Editing an antibody Fv against an AsnC family regulator

The target was an AsnC family transcriptional regulator from Acidianus.

Target sequence: MNLNESSGKPVSAIVLVNTDAGGEEEVYNRLREMKEVSQVFIVYGVYDVVAVVEASDMETLRNFISSSIRKIPKVRSTLTMIIMESKLQEKA

Starting Fv, numbered sequentially along each chain: VH: EVKLLESGGGLVQPGGSQKLSCAASGFTVSEYYMSWVRQAPGKGLEWIGEIIALSGYTNYTPSLKDKFIISRDNAKNTLYLQMSKVRSEDTALYYCARGRGRAIAYWGQGTTLTVSS VL: DIVMTQAAFSNPVTLGTSASISCRSSKSVVGTFGQNELYWYLQKPGQSPQLLIYQATNRHSGVPDRFSSSGSGTDFTLRISRVEAEDVGVYYCAQNLFTPMTFGGGTKLEIK

All structures and binding changes described here were computational predictions, not laboratory measurements.

Changing VL threonine 32 to asparagine and VL histidine 60 to phenylalanine strengthened predicted binding. Thr32, in CDR-L1, had hydrogen-bonded only to the target's Glu54. Asn32 kept that link and added bonds to Ser12 and the Pro10 backbone, as suits an amide that both donates and accepts. Position 60, in CDR-L2, made no steady contact either way. Both edits were carried forward.

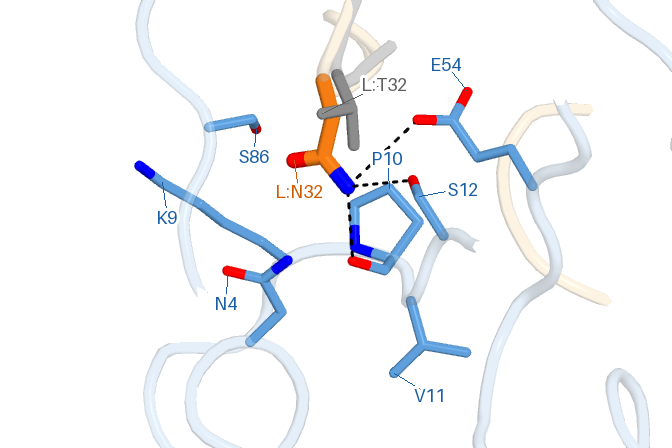
VL threonine 32 (gray) to asparagine (orange), with target residues including Pro10, Ser12 and Glu54 in blue. The close-ups each come from a single predicted structure, whose polar contacts are dashed; the text goes by what most predictions agree on, which may be fewer bonds.

With VL valine 30 changed to glutamine, predicted affinity rose. Val30 had made no steady contact, whereas the longer glutamine reached Leu88 in a target loop. That packing may have outweighed the loss of a hydrogen bond from VL Gln35 to the target's Glu54. This variant became the incumbent.

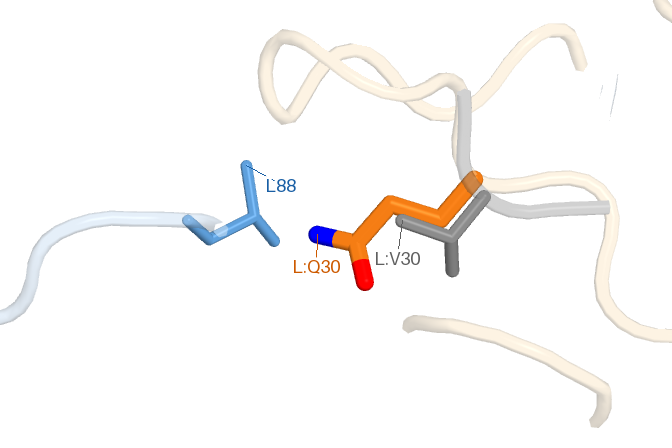
VL valine 30 to glutamine, with target Leu88.

Against the incumbent, the variant with VH tyrosine 57 to asparagine and VL leucine 97 to glutamine ranked far lower for predicted binding. Tyr57, in CDR-H2, had packed and hydrogen-bonded against Asn63 on a target helix; asparagine only grazed Ser67, and VH Ser55 lost hold of the target's Ser68. In CDR-L3, Gln97 traded packing on the target's Pro10 for a bond to Glu54. Either edit could have been responsible, and neither was kept.

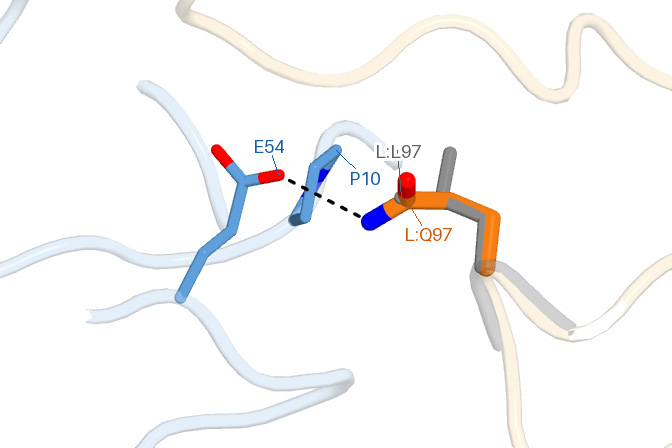
VL leucine 97 to glutamine, with target Pro10 and Glu54.

The binder bearing VH tyrosine 57 to leucine and VL asparagine 32 to methionine was predicted to underperform the incumbent badly. Leu57 still packed on the target's Asn63 but could not hydrogen-bond, and VH Ser55 again released Ser68. Met32 lay against the target's Ser12 and Ser86, retaining only its backbone bond to Glu54. Greasy packing apparently could not replace the polar contacts.

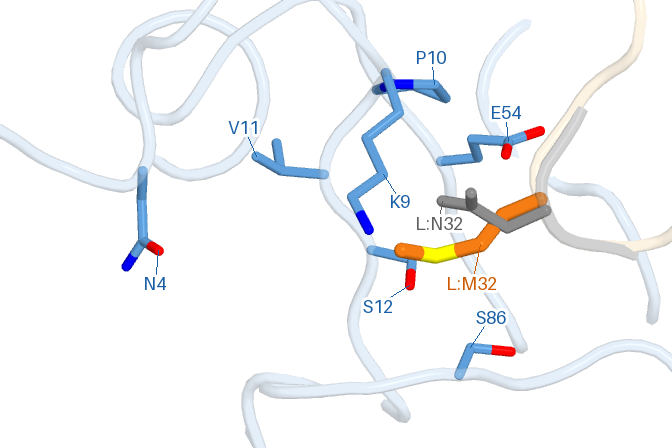
VL asparagine 32 to methionine, with target Pro10, Ser12, Glu54 and Ser86.

Following VH tyrosine 33 to threonine and VH leucine 54 to valine, modelled binding was much weaker. Tyr33, in CDR-H1, had covered the target's Met34, Lys35 and Glu36 loop and hydrogen-bonded to Glu36; threonine merely brushed Lys35. Val54 kept the target's Lys71 but exchanged Ile72 for Met34 and Ser68. Losing the ring seemed the likelier cause, though the edits were not separated.

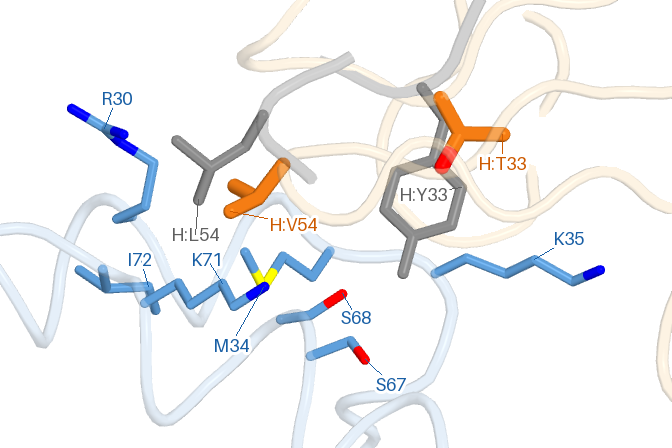
VH leucine 54 to valine and tyrosine 33 to threonine, with target Met34, Lys35, Ser68, Lys71 and Ile72.

Changing VH isoleucine 52 to lysine and VH leucine 54 to phenylalanine strengthened predicted binding. Ile52 had packed on the target's Ser68, while Lys52 formed a salt bridge with Glu36. Phe54 kept leucine's contacts with the target's Lys71 and Ile72 and spread onto Arg30 and Pro73, a largely aliphatic surface suited to a broad ring. VL Thr99 gained a bond to the target's Lys35, and VH Tyr57 lost its bond to Asn63. The pair shared the credit and entered the incumbent.

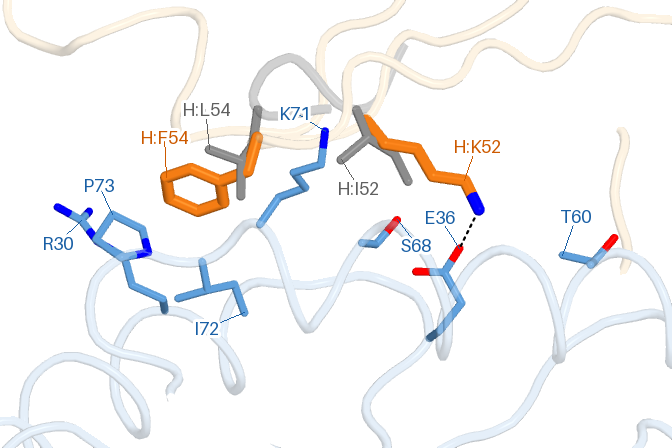
VH leucine 54 to phenylalanine and isoleucine 52 to lysine, with target Arg30, Glu36, Lys71, Ile72 and Pro73.

With VL asparagine 32 changed to valine, predicted affinity fell sharply. The Fv adopted a different pose, with Val32 against the target's Gln39 and Leu88. Valine has no polar side chain to offer Pro10, Ser12 and Glu54, which suggested that those bonds helped fix the orientation.

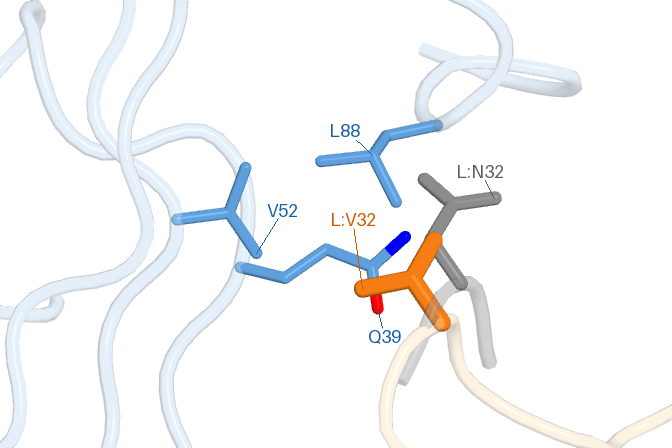
VL asparagine 32 to valine, with the old binder laid onto the new pose and target Gln39, Val52 and Leu88.

The VL glycine 31 to tyrosine variant ranked far below the incumbent for predicted binding. Gly31 had only skimmed the target's Pro10 and Glu54, and with tyrosine no reliable pose emerged. The ring may have lacked room, or CDR-L1 may have needed glycine's backbone freedom.

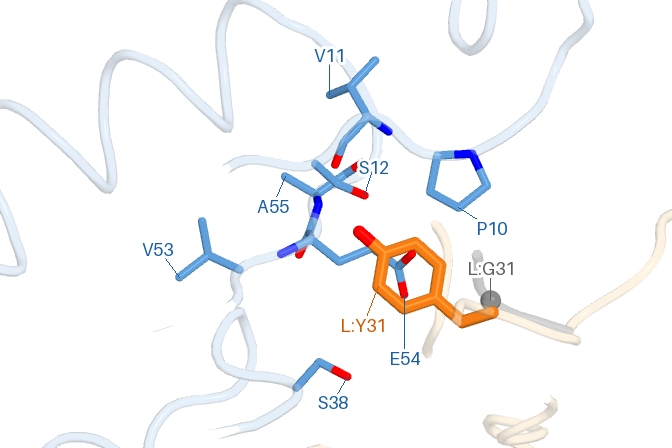
VL glycine 31 to tyrosine, laid onto the earlier design's pose, with target Pro10, Ser12 and Glu54.

The binder bearing VH alanine 53 to aspartate was predicted to fall well short of the incumbent. Alanine had scarcely met the target's Met34. Aspartate packed against it, as did VH Phe54, while VL Thr99 lost its bond to the target's Lys35. Pressing a carboxylate against a hydrophobic side chain probably cost more than the contact returned.

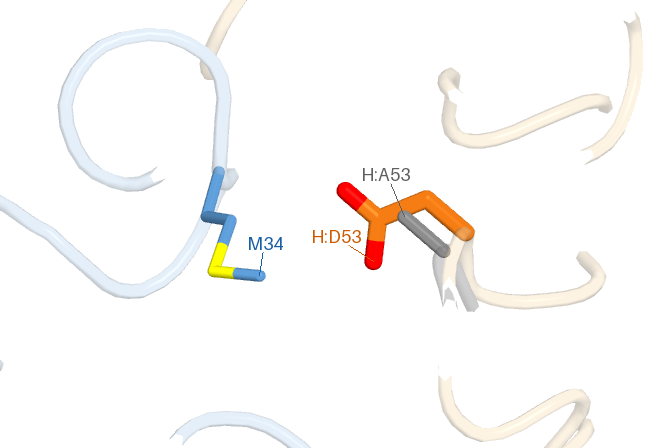
VH alanine 53 to aspartate, with target Met34.

Following VL glycine 31 to arginine, the Fv was expected to bind far more weakly. Again no dependable pose replaced glycine's light contact with the target's Pro10 and Glu54. Even a flexible side chain with a charge complementary to Glu54 fared poorly, pointing to space or loop shape as the constraint.

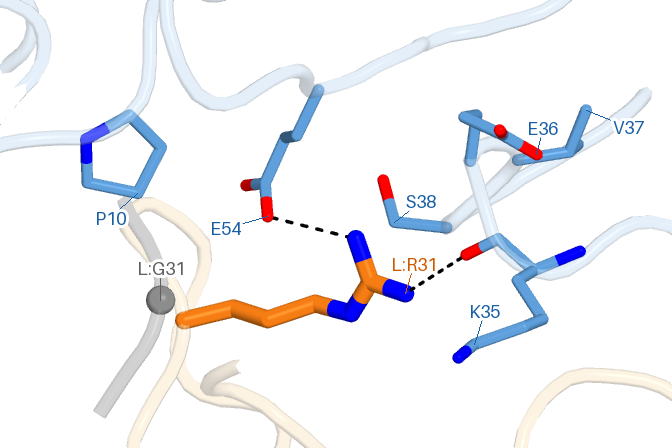
VL glycine 31 to arginine, with target Pro10, Glu36 and Glu54.

Changing VH glutamate 31 to aspartate left predicted binding essentially unchanged. The shorter acid gave up packing on the target's helical Arg30 but kept the salt bridge, so that packing seemed dispensable. The incumbent retained glutamate.

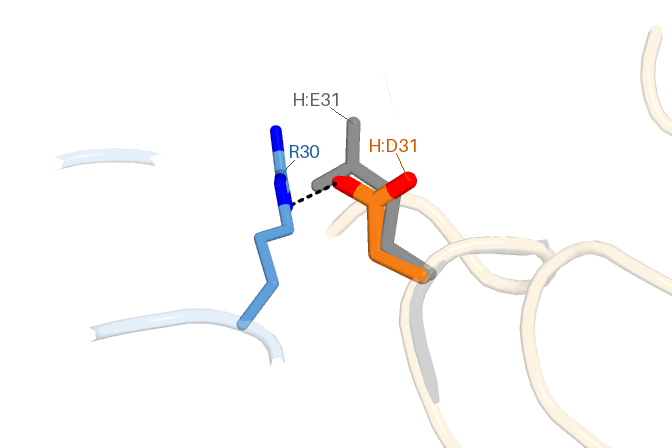
VH glutamate 31 to aspartate, with target Arg30.

With VH serine 55 changed to leucine, predicted affinity dropped steeply. Serine had packed against the target's Ser68 and hydrogen-bonded to it, whereas leucine lay on Ser67 and Lys71. VH Phe54 lost the target's Lys71 and Ile72, and VH Glu31 lost its salt bridge to Arg30. The extra bulk seemed to have pushed CDR-H2 off its seat on the helix.

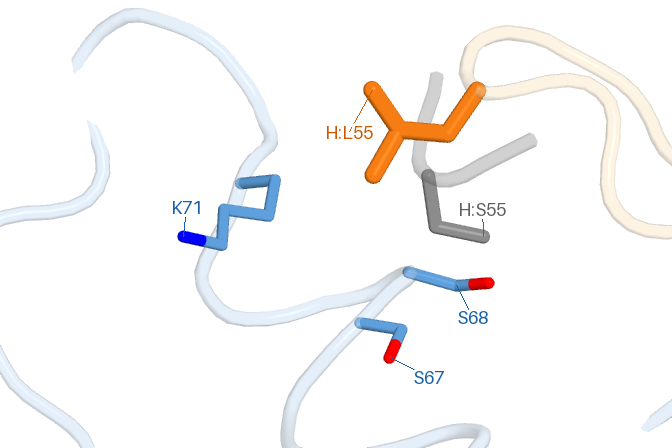
VH serine 55 to leucine, with target Ser67, Ser68 and Lys71.

The VH tyrosine 57 to isoleucine variant ranked about level with the incumbent for predicted binding and was not adopted. Tyrosine by now only packed on the target's Asn63, and isoleucine just grazed Asn63, Ser67 and Ser68. The ring was evidently dispensable here, so the earlier paired losses may have reflected the partner edits or the different CDR-H2 of that time.

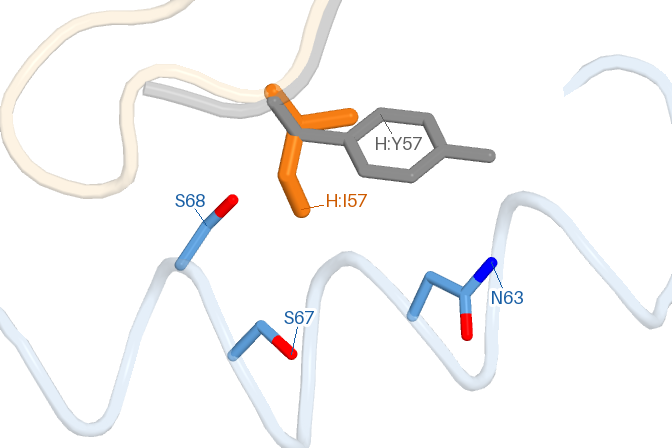
VH tyrosine 57 to isoleucine, with target Asn63, Ser67 and Ser68.

The binder bearing VL asparagine 32 to threonine, a reversion, was predicted to do much worse than the incumbent. Threonine still bonded to the target's Glu54 but missed Ser12 and Pro10. This isolated the value of asparagine: polarity alone was insufficient, and the amide's reach to several partners probably mattered.

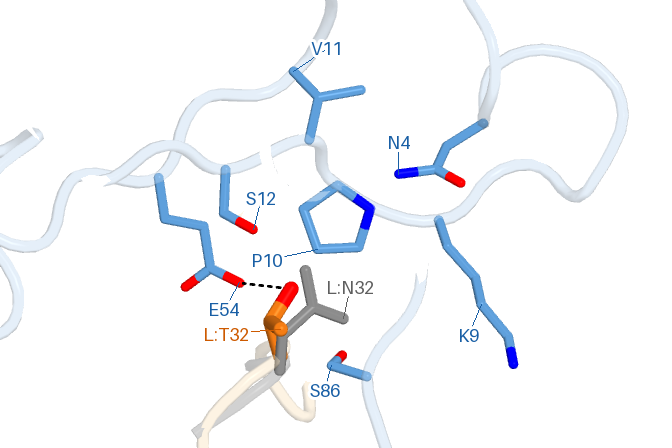
VL asparagine 32 to threonine, with target Pro10, Ser12 and Glu54.

Following VH glycine 99 to leucine and VL glutamine 35 to lysine, modelled binding was about as strong as before. Position 99, in CDR-H3, made no steady contact with either residue. Gln35 had been hydrogen-bonding to Ser38 on a target strand, and lysine bonded to that residue's backbone, apparently an even trade. Neither edit was kept.

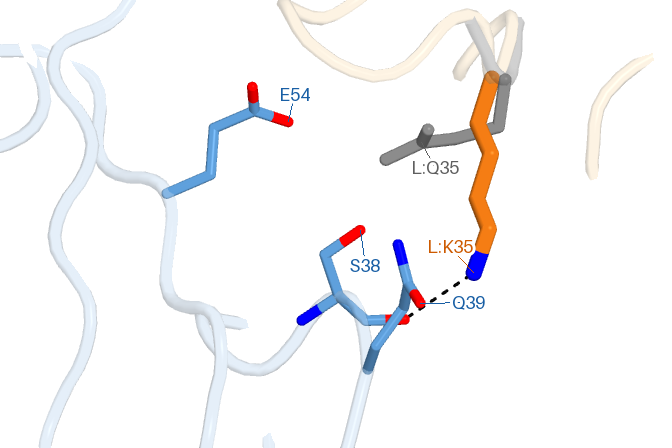
VL glutamine 35 to lysine, with target Ser38, Gln39 and Glu54.

Changing VH tyrosine 33 to leucine and VL asparagine 32 to tyrosine greatly weakened predicted binding. No trustworthy pose remained, so there were no new contacts to read. The edits removed both the ring over the target's Met34 to Glu36 loop and the amide linking Pro10, Ser12 and Glu54, and their effects could not be separated.

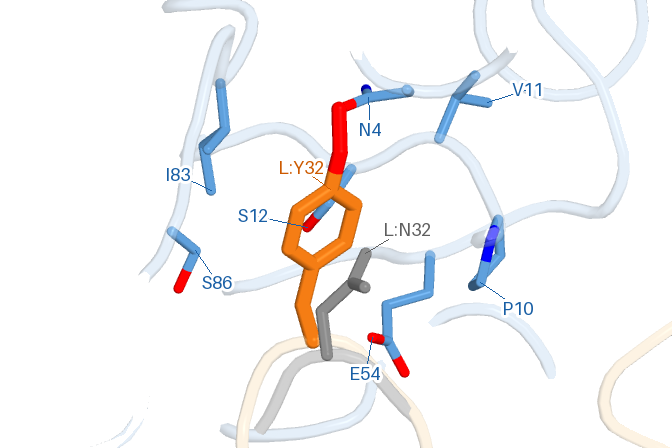
VL asparagine 32 to tyrosine, with target Pro10, Ser12 and Glu54.

With VH glutamate 31 changed to tyrosine and VL glutamine 35 to lysine, predicted affinity held roughly steady. Tyr31 packed on the target's Arg30 without the salt bridge, VH Tyr32 picked up the target's Glu33, and Lys35 of VL again bonded to the target's Ser38 backbone. New packing may have offset the lost charge pair. The incumbent stayed.

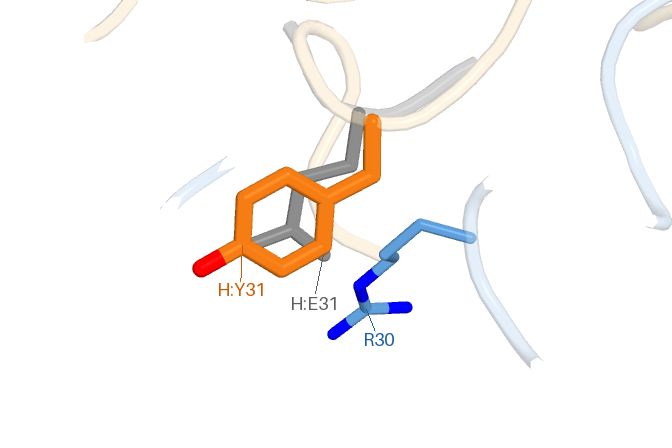
VH glutamate 31 to tyrosine, with target Arg30.

The best design overall carried VH Lys52 and Phe54 with VL Gln30, Asn32 and Phe60. It was predicted to bind far better than the starting Fv, with a confidently modelled interface.

Final sequence: VH: EVKLLESGGGLVQPGGSQKLSCAASGFTVSEYYMSWVRQAPGKGLEWIGEIKAFSGYTNYTPSLKDKFIISRDNAKNTLYLQMSKVRSEDTALYYCARGRGRAIAYWGQGTTLTVSS VL: DIVMTQAAFSNPVTLGTSASISCRSSKSVQGNFGQNELYWYLQKPGQSPQLLIYQATNRFSGVPDRFSSSGSGTDFTLRISRVEAEDVGVYYCAQNLFTPMTFGGGTKLEIK

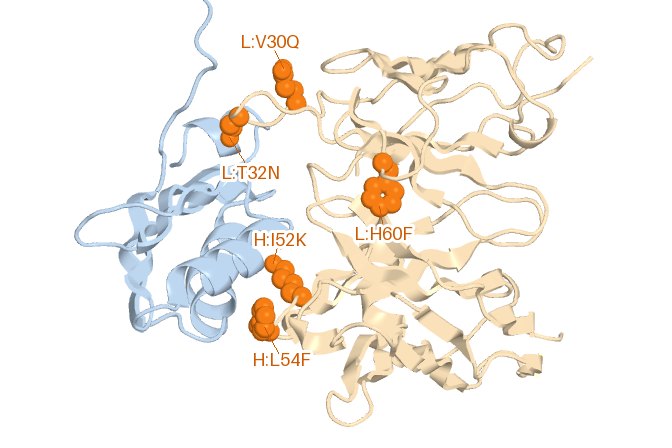
The final complex, with the target pale blue, the binder pale orange and side chains differing from the start as orange spheres.

The predictions favored an amide at VL 32, bridging the target's Pro10, Ser12 and Glu54, with glycine beside it at VL 31. Glutamine was preferred to valine at VL 30, although its Leu88 contact was not evident in the final model. Across the target's Met34 to Glu36 loop, the favored design placed VH Tyr33, with VH Glu50 and Lys52 supplying opposite charges to Lys35 and Glu36. Lys52 was favored jointly with an aromatic at VH 54, lying on the target's Arg30, Lys71, Ile72 and Pro73, while the small, polar VH Ser55 held Ser68. VH Gly101 and Arg102 and VL Phe33, Phe98 and Thr99 also contacted the target but were never varied.

VH 31, VH 57 and VL 35 tolerated some substitution without predicted gain. The predictions disfavored large side chains at VL 31, every tested replacement of VL Asn32, aspartate at VH 53 and leucine at VH 55. Removing VH Tyr33 or VL Leu97 also looked risky, though only paired edits tested them.